# Shaping a nanobody against a DUF4038 domain-containing protein

Target, a DUF4038 domain-containing protein: MGLDMYAYAAANEKQYEEYWNNGEYDPDTKDYVNTAVRKPKELAYWRKHPNLHGWFRQEWESQGNTGDFNGDQLEITWDMLDRLEQVVVNGELPGTSGFFFGDGADDYYRKQDLEFVKQARAELFLGLRVFYNSSW

Starting nanobody, numbered sequentially rather than by an antibody scheme: QVQLVESGGGLVQAGGTLKLSCAASGSIDIILGMAWYRQAPGKQRELVASITDDGRIVYADSVKGRFTISKDNAENTLYLRMNSLKPEDTAVYYCKALIETRSSEYLYWGQGTQVTVSS

Structure prediction before any mutation:
Amino acid sequence: MGLDMYAYAAANEKQYEEYWNNGEYDPDTKDYVNTAVRKPKELAYWRKHPNLHGWFRQEWESQGNTGDFNGDQLEITWDMLDRLEQVVVNGELPGTSGFFFGDGADDYYRKQDLEFVKQARAELFLGLRVFYNSSW
Amino acid sequence: QVQLVESGGGLVQAGGTLKLSCAASGSIDIILGMAWYRQAPGKQRELVASITDDGRIVYADSVKGRFTISKDNAENTLYLRMNSLKPEDTAVYYCKALIETRSSEYLYWGQGTQVTVSS
């Protein structure tokens, strides 16, 4: 049991859920497929990075959202990436603690976080939209 | 310092063809993406076409099948071949690039080149 975090590029905010919720099981590949909706491009996956999750939660809440931020999609904008990059470079990700969150070390994840920023900017530059989601 | 310089704009009759170029120069480590935007009078700047360093391409629906984006990596030059031009294609066309320098990514814009399509 733990925090799974993922980011993806898609054409719109509904594509991820439509792809996964409306897929059909293919017994030949033993996997779910969806022929009506393109699969979103996966950009990043983190296992248990609570400081980053906390930063995304603050952004999500600043938009007027409330709740547990569990399975709740957040769109990532260019301005957010600029601010996140500064926070990661300066070692200023917010501290988080809780039953389902570990105490993340900023240096351990720093490379992965900056690589996400780089990949996300490329998708935004191409004209796609970027989203973050999590489950815990 | 990075500079983007557009060329190839001008006046053309409807149905005609133009080829735009955008040369990138300066202290460039990697060009991660290049794009063409346009802005007609009284309208917001809109994406026309984009291409990433891994070769993915996006076109605006209004230009699909008529415009072709391409790049020359050796010359750091972006092209836009515009066929079957229409009066509604009249705009200033801007080159945009996402360029990595010293492990940071920056957006650069050119000065723009005017394209005018007469009926």

Every structure, gain, loss and tie described here is computed, not measured.

## CDR1 and CDR2 around target F125

What does A35Y/R56K do to the starting nanobody? The candidate scores below it. Originally, binder A35 rests against target F125, while binder R56 forms a salt bridge with target E123, touches L126 and lies near the like-charged K41. The candidate cannot be placed reliably on the target. Lysine keeps the positive charge, whereas tyrosine adds considerable bulk, so crowding at position 35 is plausible, but the two mutations cannot be separated.

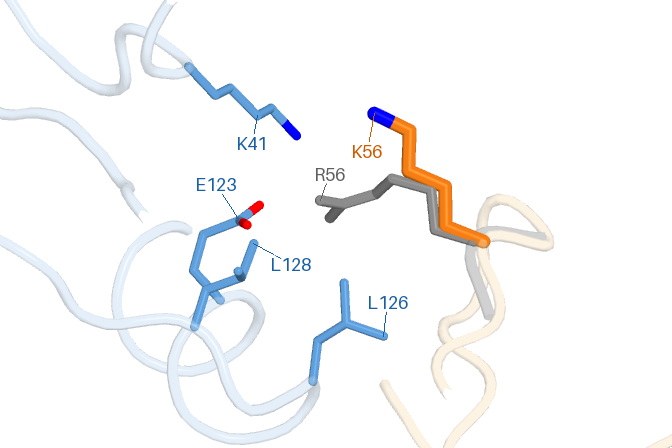
R56K overlaid on the earlier pose near target K41, E123 and L126, with the old side chain gray, the new one orange and target residues blue. Only one of the repeated predictions is pictured each time, with dashes for its possible hydrogen bonds; the description keeps to bonds found in a majority of the models.

How does L32F/I51L compare with the starting design, which is still the parent sequence? It underperforms in silico. Binder L32 in CDR1 only grazes target K118, and binder I51 in CDR2 only grazes target F125. No dependable arrangement emerges for the new complex, and such marginal contacts do not explain the decline.

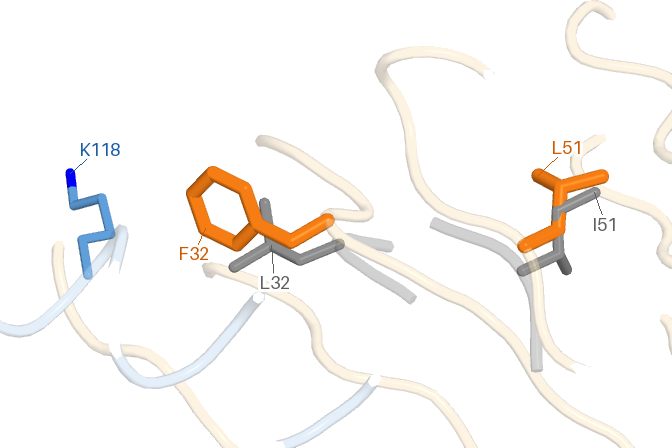
L32F/I51L, shown with target K118.

## CDR3 against the target's helices

What happens with L107W? It is predicted to be harmful. Binder L107 nestles against the rings of target W78 and F125, and with tryptophan there the nanobody's placement becomes uncertain. An aromatic patch might seem to invite another ring, but a large, rigid one may not fit where leucine does.

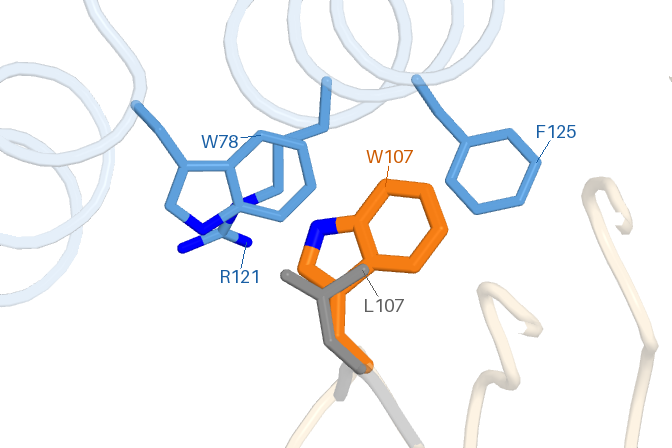
L107W overlaid on the earlier pose beside target W78, R121 and F125.

And E105L? This candidate also scores below the parent sequence. Binder E105 lies along target K118 and forms a salt bridge with target R121. Leucine offers that arginine no polar partner, a likely cost, although the new complex is too uncertain to inspect.

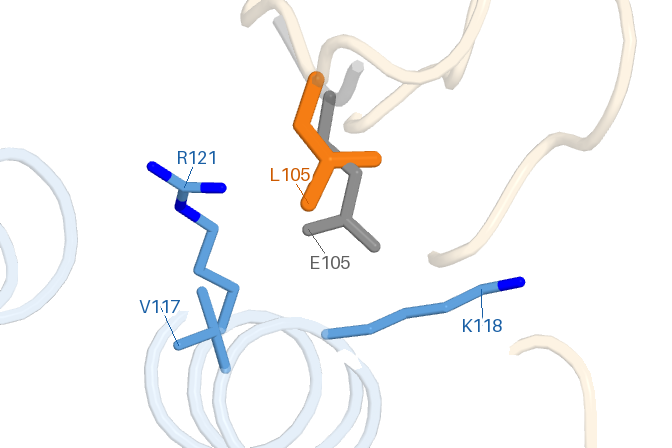
E105L beside target V117, K118 and R121.

## CDR2 at target L126, and the neighboring loops

How does I30Y/V58L fare? It scores far above the parent sequence and takes its place. Binder position 30 makes no lasting target contact as either residue, while position 58 touches target L126 as both valine and leucine. The longer leucine may fit that hydrophobic surface better, though neither mutation is tested alone. Elsewhere, binder D54 gains a salt bridge to target K41, binder R56 settles against the same lysine, and binder L98 reaches target A122.

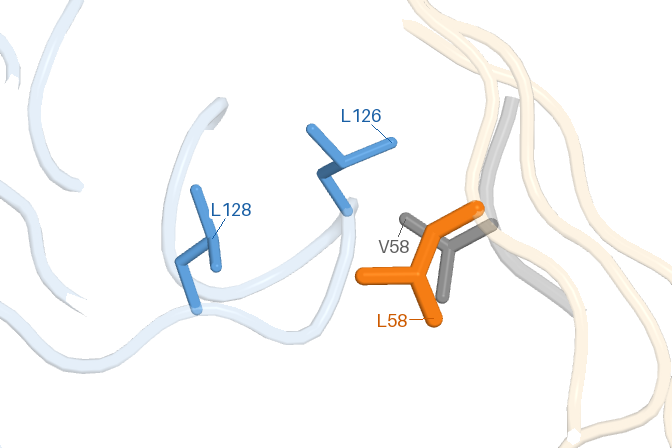
V58L with target L126 and L128.

What follows from adding S50I/E105Y? The pair is predicted to be very harmful. Binder S50 touches target L126 and hydrogen-bonds to its backbone, while binder E105 pairs with target R121 despite the nearby negative charge of target E85. Isoleucine lacks serine's hydroxyl and tyrosine lacks glutamate's charge. Either loss could matter, and there is no trustworthy structure to distinguish them.

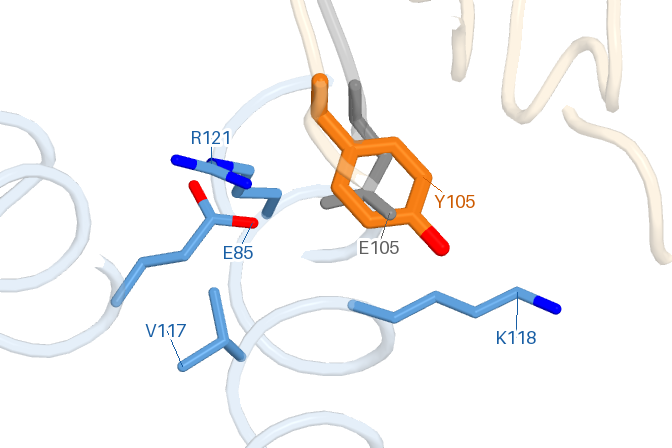
E105Y among target E85, V117, K118 and R121.

What is the effect of T52I? It outperforms the parent sequence in silico and is carried forward. Binder position 52 contacts target L126 before and after, but isoleucine presents a larger, wholly nonpolar surface that probably suits a leucine partner better. The gain comes even though binder D54, L98 and S104 lose their respective contacts with target K41, A122 and E85.

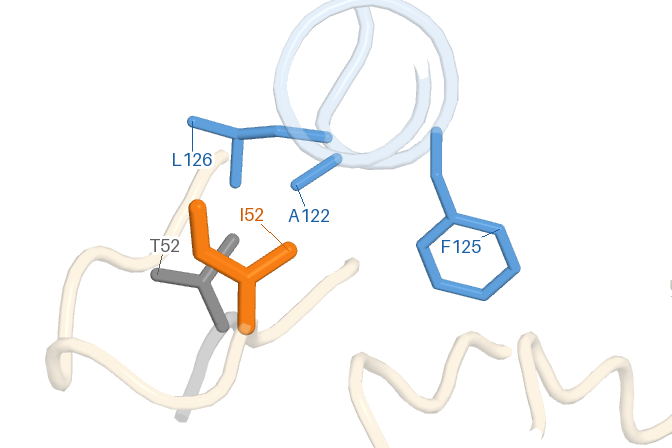
T52I beside target A122, F125 and L126.

## The surface around target F125 and L126

Where does G33R/E100D land? Its score falls far below that of the parent sequence. Binder G33 just brushes target F125, and binder E100 forms a salt bridge with target K118. Arginine may need more room than the glycine site allows, and the shorter aspartate may struggle to reach the lysine. Both ideas are inferences, since the candidate has no well-defined position on the target.

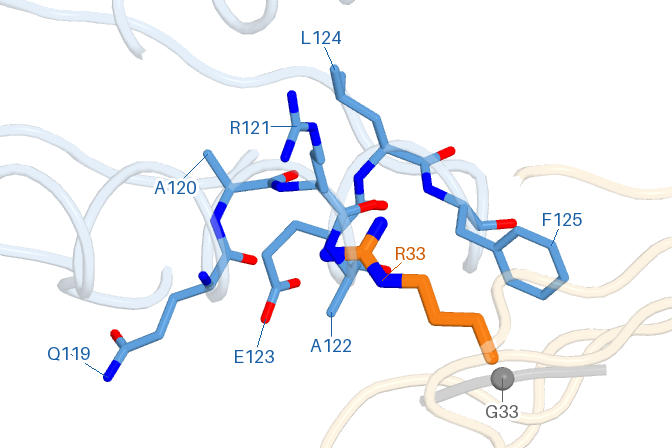
G33R overlaid on the earlier pose alongside target residues Q119 through F125.

What about K96W? It underperforms by a wide margin in silico. Binder K96 leans on target F125, a reminder that lysine's long carbon chain can serve as a packing surface. With tryptophan, no convincing complex is predicted, perhaps because its broad rings cannot occupy the space of a slender, flexible chain.

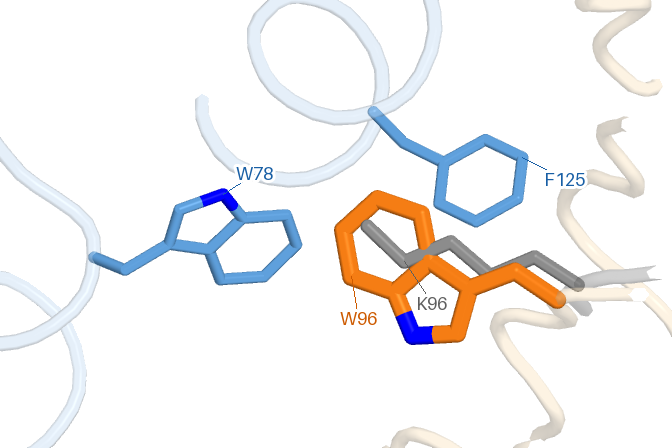
K96W with target W78 and F125.

How does the design respond to S50G? The mutation is predicted to be strongly harmful. Glycine loses serine's hydrogen bond to the backbone of target L126 and scarcely reaches that residue. Binder R56 also leaves target L126, binder L58 leaves target G127, and binder E100 loses its salt bridge to target K118. These scattered losses suggest that the small serine helps seat the whole interface.

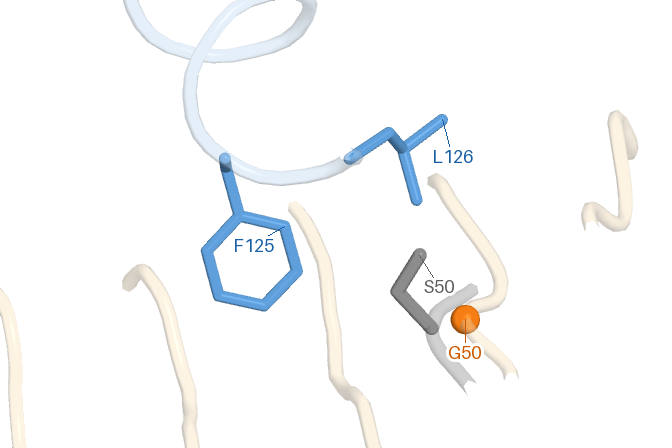
S50G next to target F125 and L126.

What does L98F/L107F bring? It scores far below the parent sequence. Both binder leucines contact target W78 and F125, and L98 also meets target R121. Two phenylalanines could overcrowd this shared patch, though their contacts cannot be modelled with confidence.

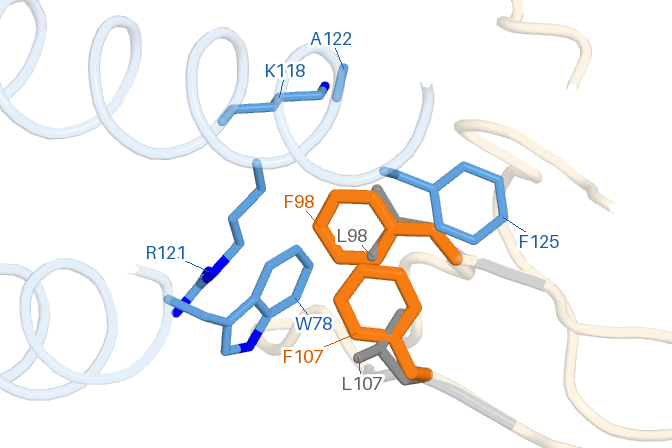
L98F/L107F overlaid on the earlier pose near target W78, R121 and F125.

How does L98F/S103A compare? It scores about level with the parent sequence and is not kept. Binder F98 retains leucine's contacts with target W78, R121 and F125, while A103 gives up serine's faint touch on target E85. Among other shifts, binder I52 gains contact with target F125 and binder E100 loses its salt bridge. Phenylalanine can evidently fit at 98, which suggests that the previous decline involves L107F, alone or in combination.

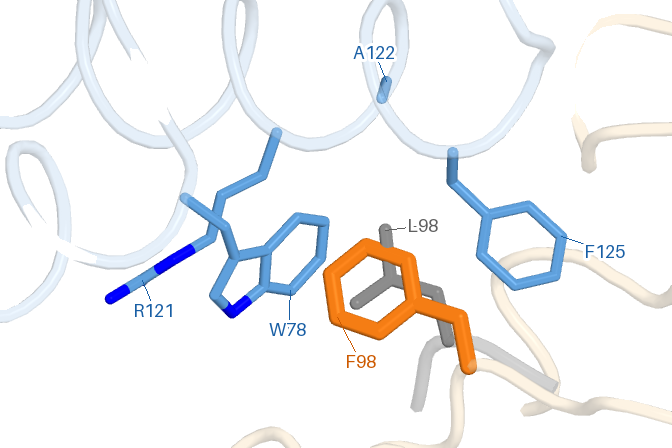
L98F among target W78, R121, A122 and F125.

## The charged patch at target E85, K118 and R121

What comes of S103L/E105Q? The pair is predicted to be helpful and joins the parent sequence. Binder position 103 only skims target E85 either way. Binder Q105 still lies against target K118, and it replaces the salt bridge to target R121 with packing and a hydrogen bond. Binder S104 also regains its hydrogen bond to target E85, and binder E100 adds packing against target K118. Glutamine plausibly relieves repulsion from target E85 while keeping the polar partnership that leucine could not offer, but S103L may contribute too.

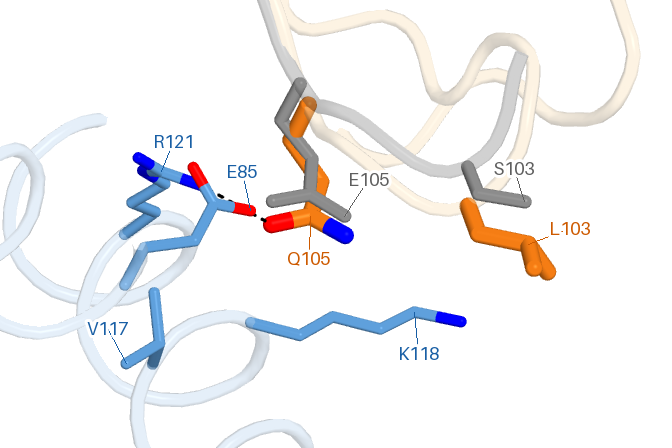
S103L/E105Q with target E85, K118 and R121.

How does L58Y/E100Q do? It is predicted to be harmless but no improvement, so the parent sequence stands. Binder Y58 keeps contact with target L126 but not G127. Binder Q100 stays against target K118 without the salt bridge, and binder S104 gains a hydrogen bond to target R121. The charge at 100 appears dispensable here, unless the changes offset each other.

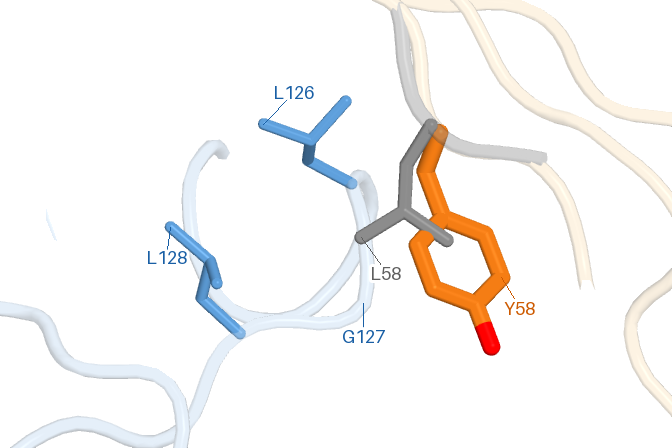
L58Y beside target L126, G127 and L128.

## The hydrophobic contacts at target W78, F125 and L126

What does L98Y do on its own? It underperforms in silico. Tyrosine keeps leucine's contacts with target W78, R121 and F125 but loses A122, and binder L32 and E100 no longer pack against target K118. Since phenylalanine was tolerated alongside S103A, the added hydroxyl may be a poor match for this largely nonpolar site.

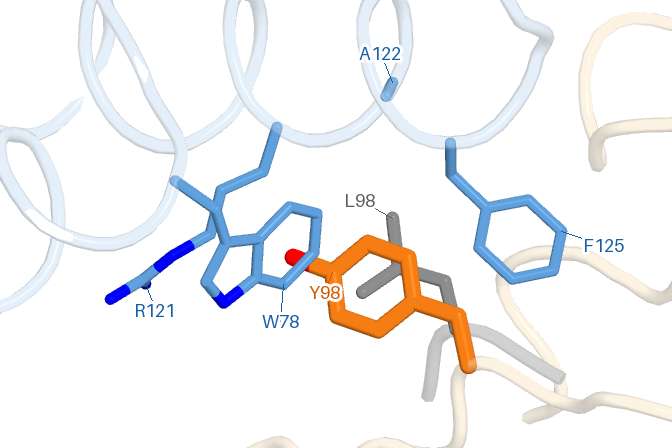
L98Y with target W78, R121, A122 and F125.

And L107R? It scores about the same as the parent sequence and is not adopted. Arginine keeps leucine's contact with target W78 while losing the one with target F125. Its flexible chain may adapt to the site in a way that tryptophan's rigid rings cannot.

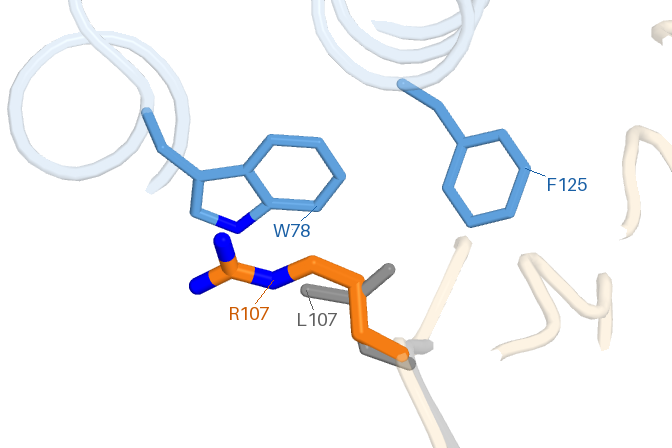
L107R near target W78 and F125.

What is the outcome of S50W/L58I? It scores below the parent sequence. Binder W50 still touches target L126 but lacks serine's hydrogen bond, and I58 makes none of leucine's steady contacts. Binder A35, R56 and E100 also lose packing against target F125, L126 and K118, respectively. Extra bulk seems not to replace the hydrogen bond, although L58I may share the blame.

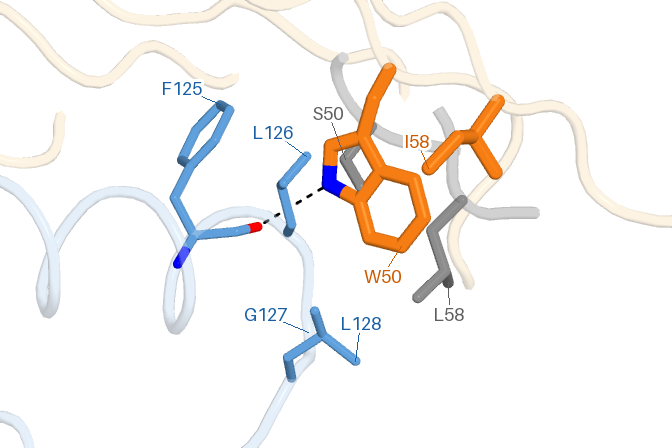
S50W/L58I alongside target F125, L126, G127 and L128.

## The interface as a whole

The best design carries I30Y/T52I/V58L/S103L/E105Q. It scores far above the starting nanobody, and its interface is predicted with confidence.

Final sequence: QVQLVESGGGLVQAGGTLKLSCAASGSIDYILGMAWYRQAPGKQRELVASIIDDGRILYADSVKGRFTISKDNAENTLYLRMNSLKPEDTAVYYCKALIETRLSQYLYWGQGTQVTVSS

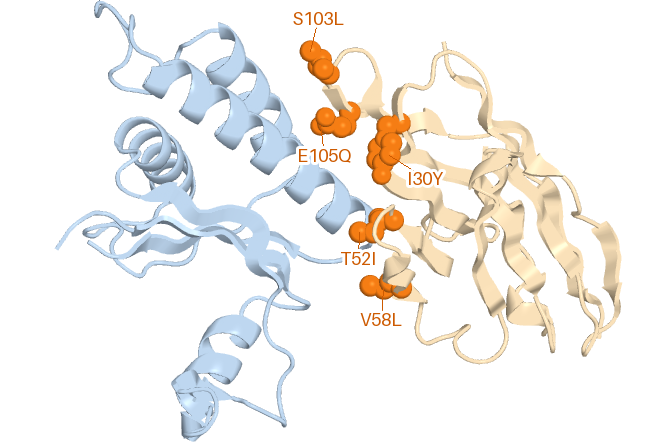
The final complex, with the target pale blue, the binder pale orange and the side chains that differ from the start as orange spheres.

The predictions favor aliphatic side chains around the target's hydrophobic residues: binder I52 and L58 against target L126, and binder L98 and L107 against target W78 and F125. T52I is the only gain traced to a single mutation, since V58L arrived with I30Y. Beside these, the small binder A35 and the slender K96 meet target F125.

At the polar positions, the predictions favor serine at binder position 50 to hydrogen-bond with the backbone of target L126, and a polar partner for target R121 at binder position 105, where neutral glutamine does well together with S103L. Binder R56 and E100 retain salt bridges to target E123 and K118, though the latter bridge appears optional.

The changes to avoid are removing the hydroxyl at binder position 50, making 105 nonpolar, and placing tryptophan at 96 or 107, tyrosine at 98, or phenylalanine at both 98 and 107. In these models, the target's aromatic patch is best met by flexible side chains, and added rings bring no benefit there.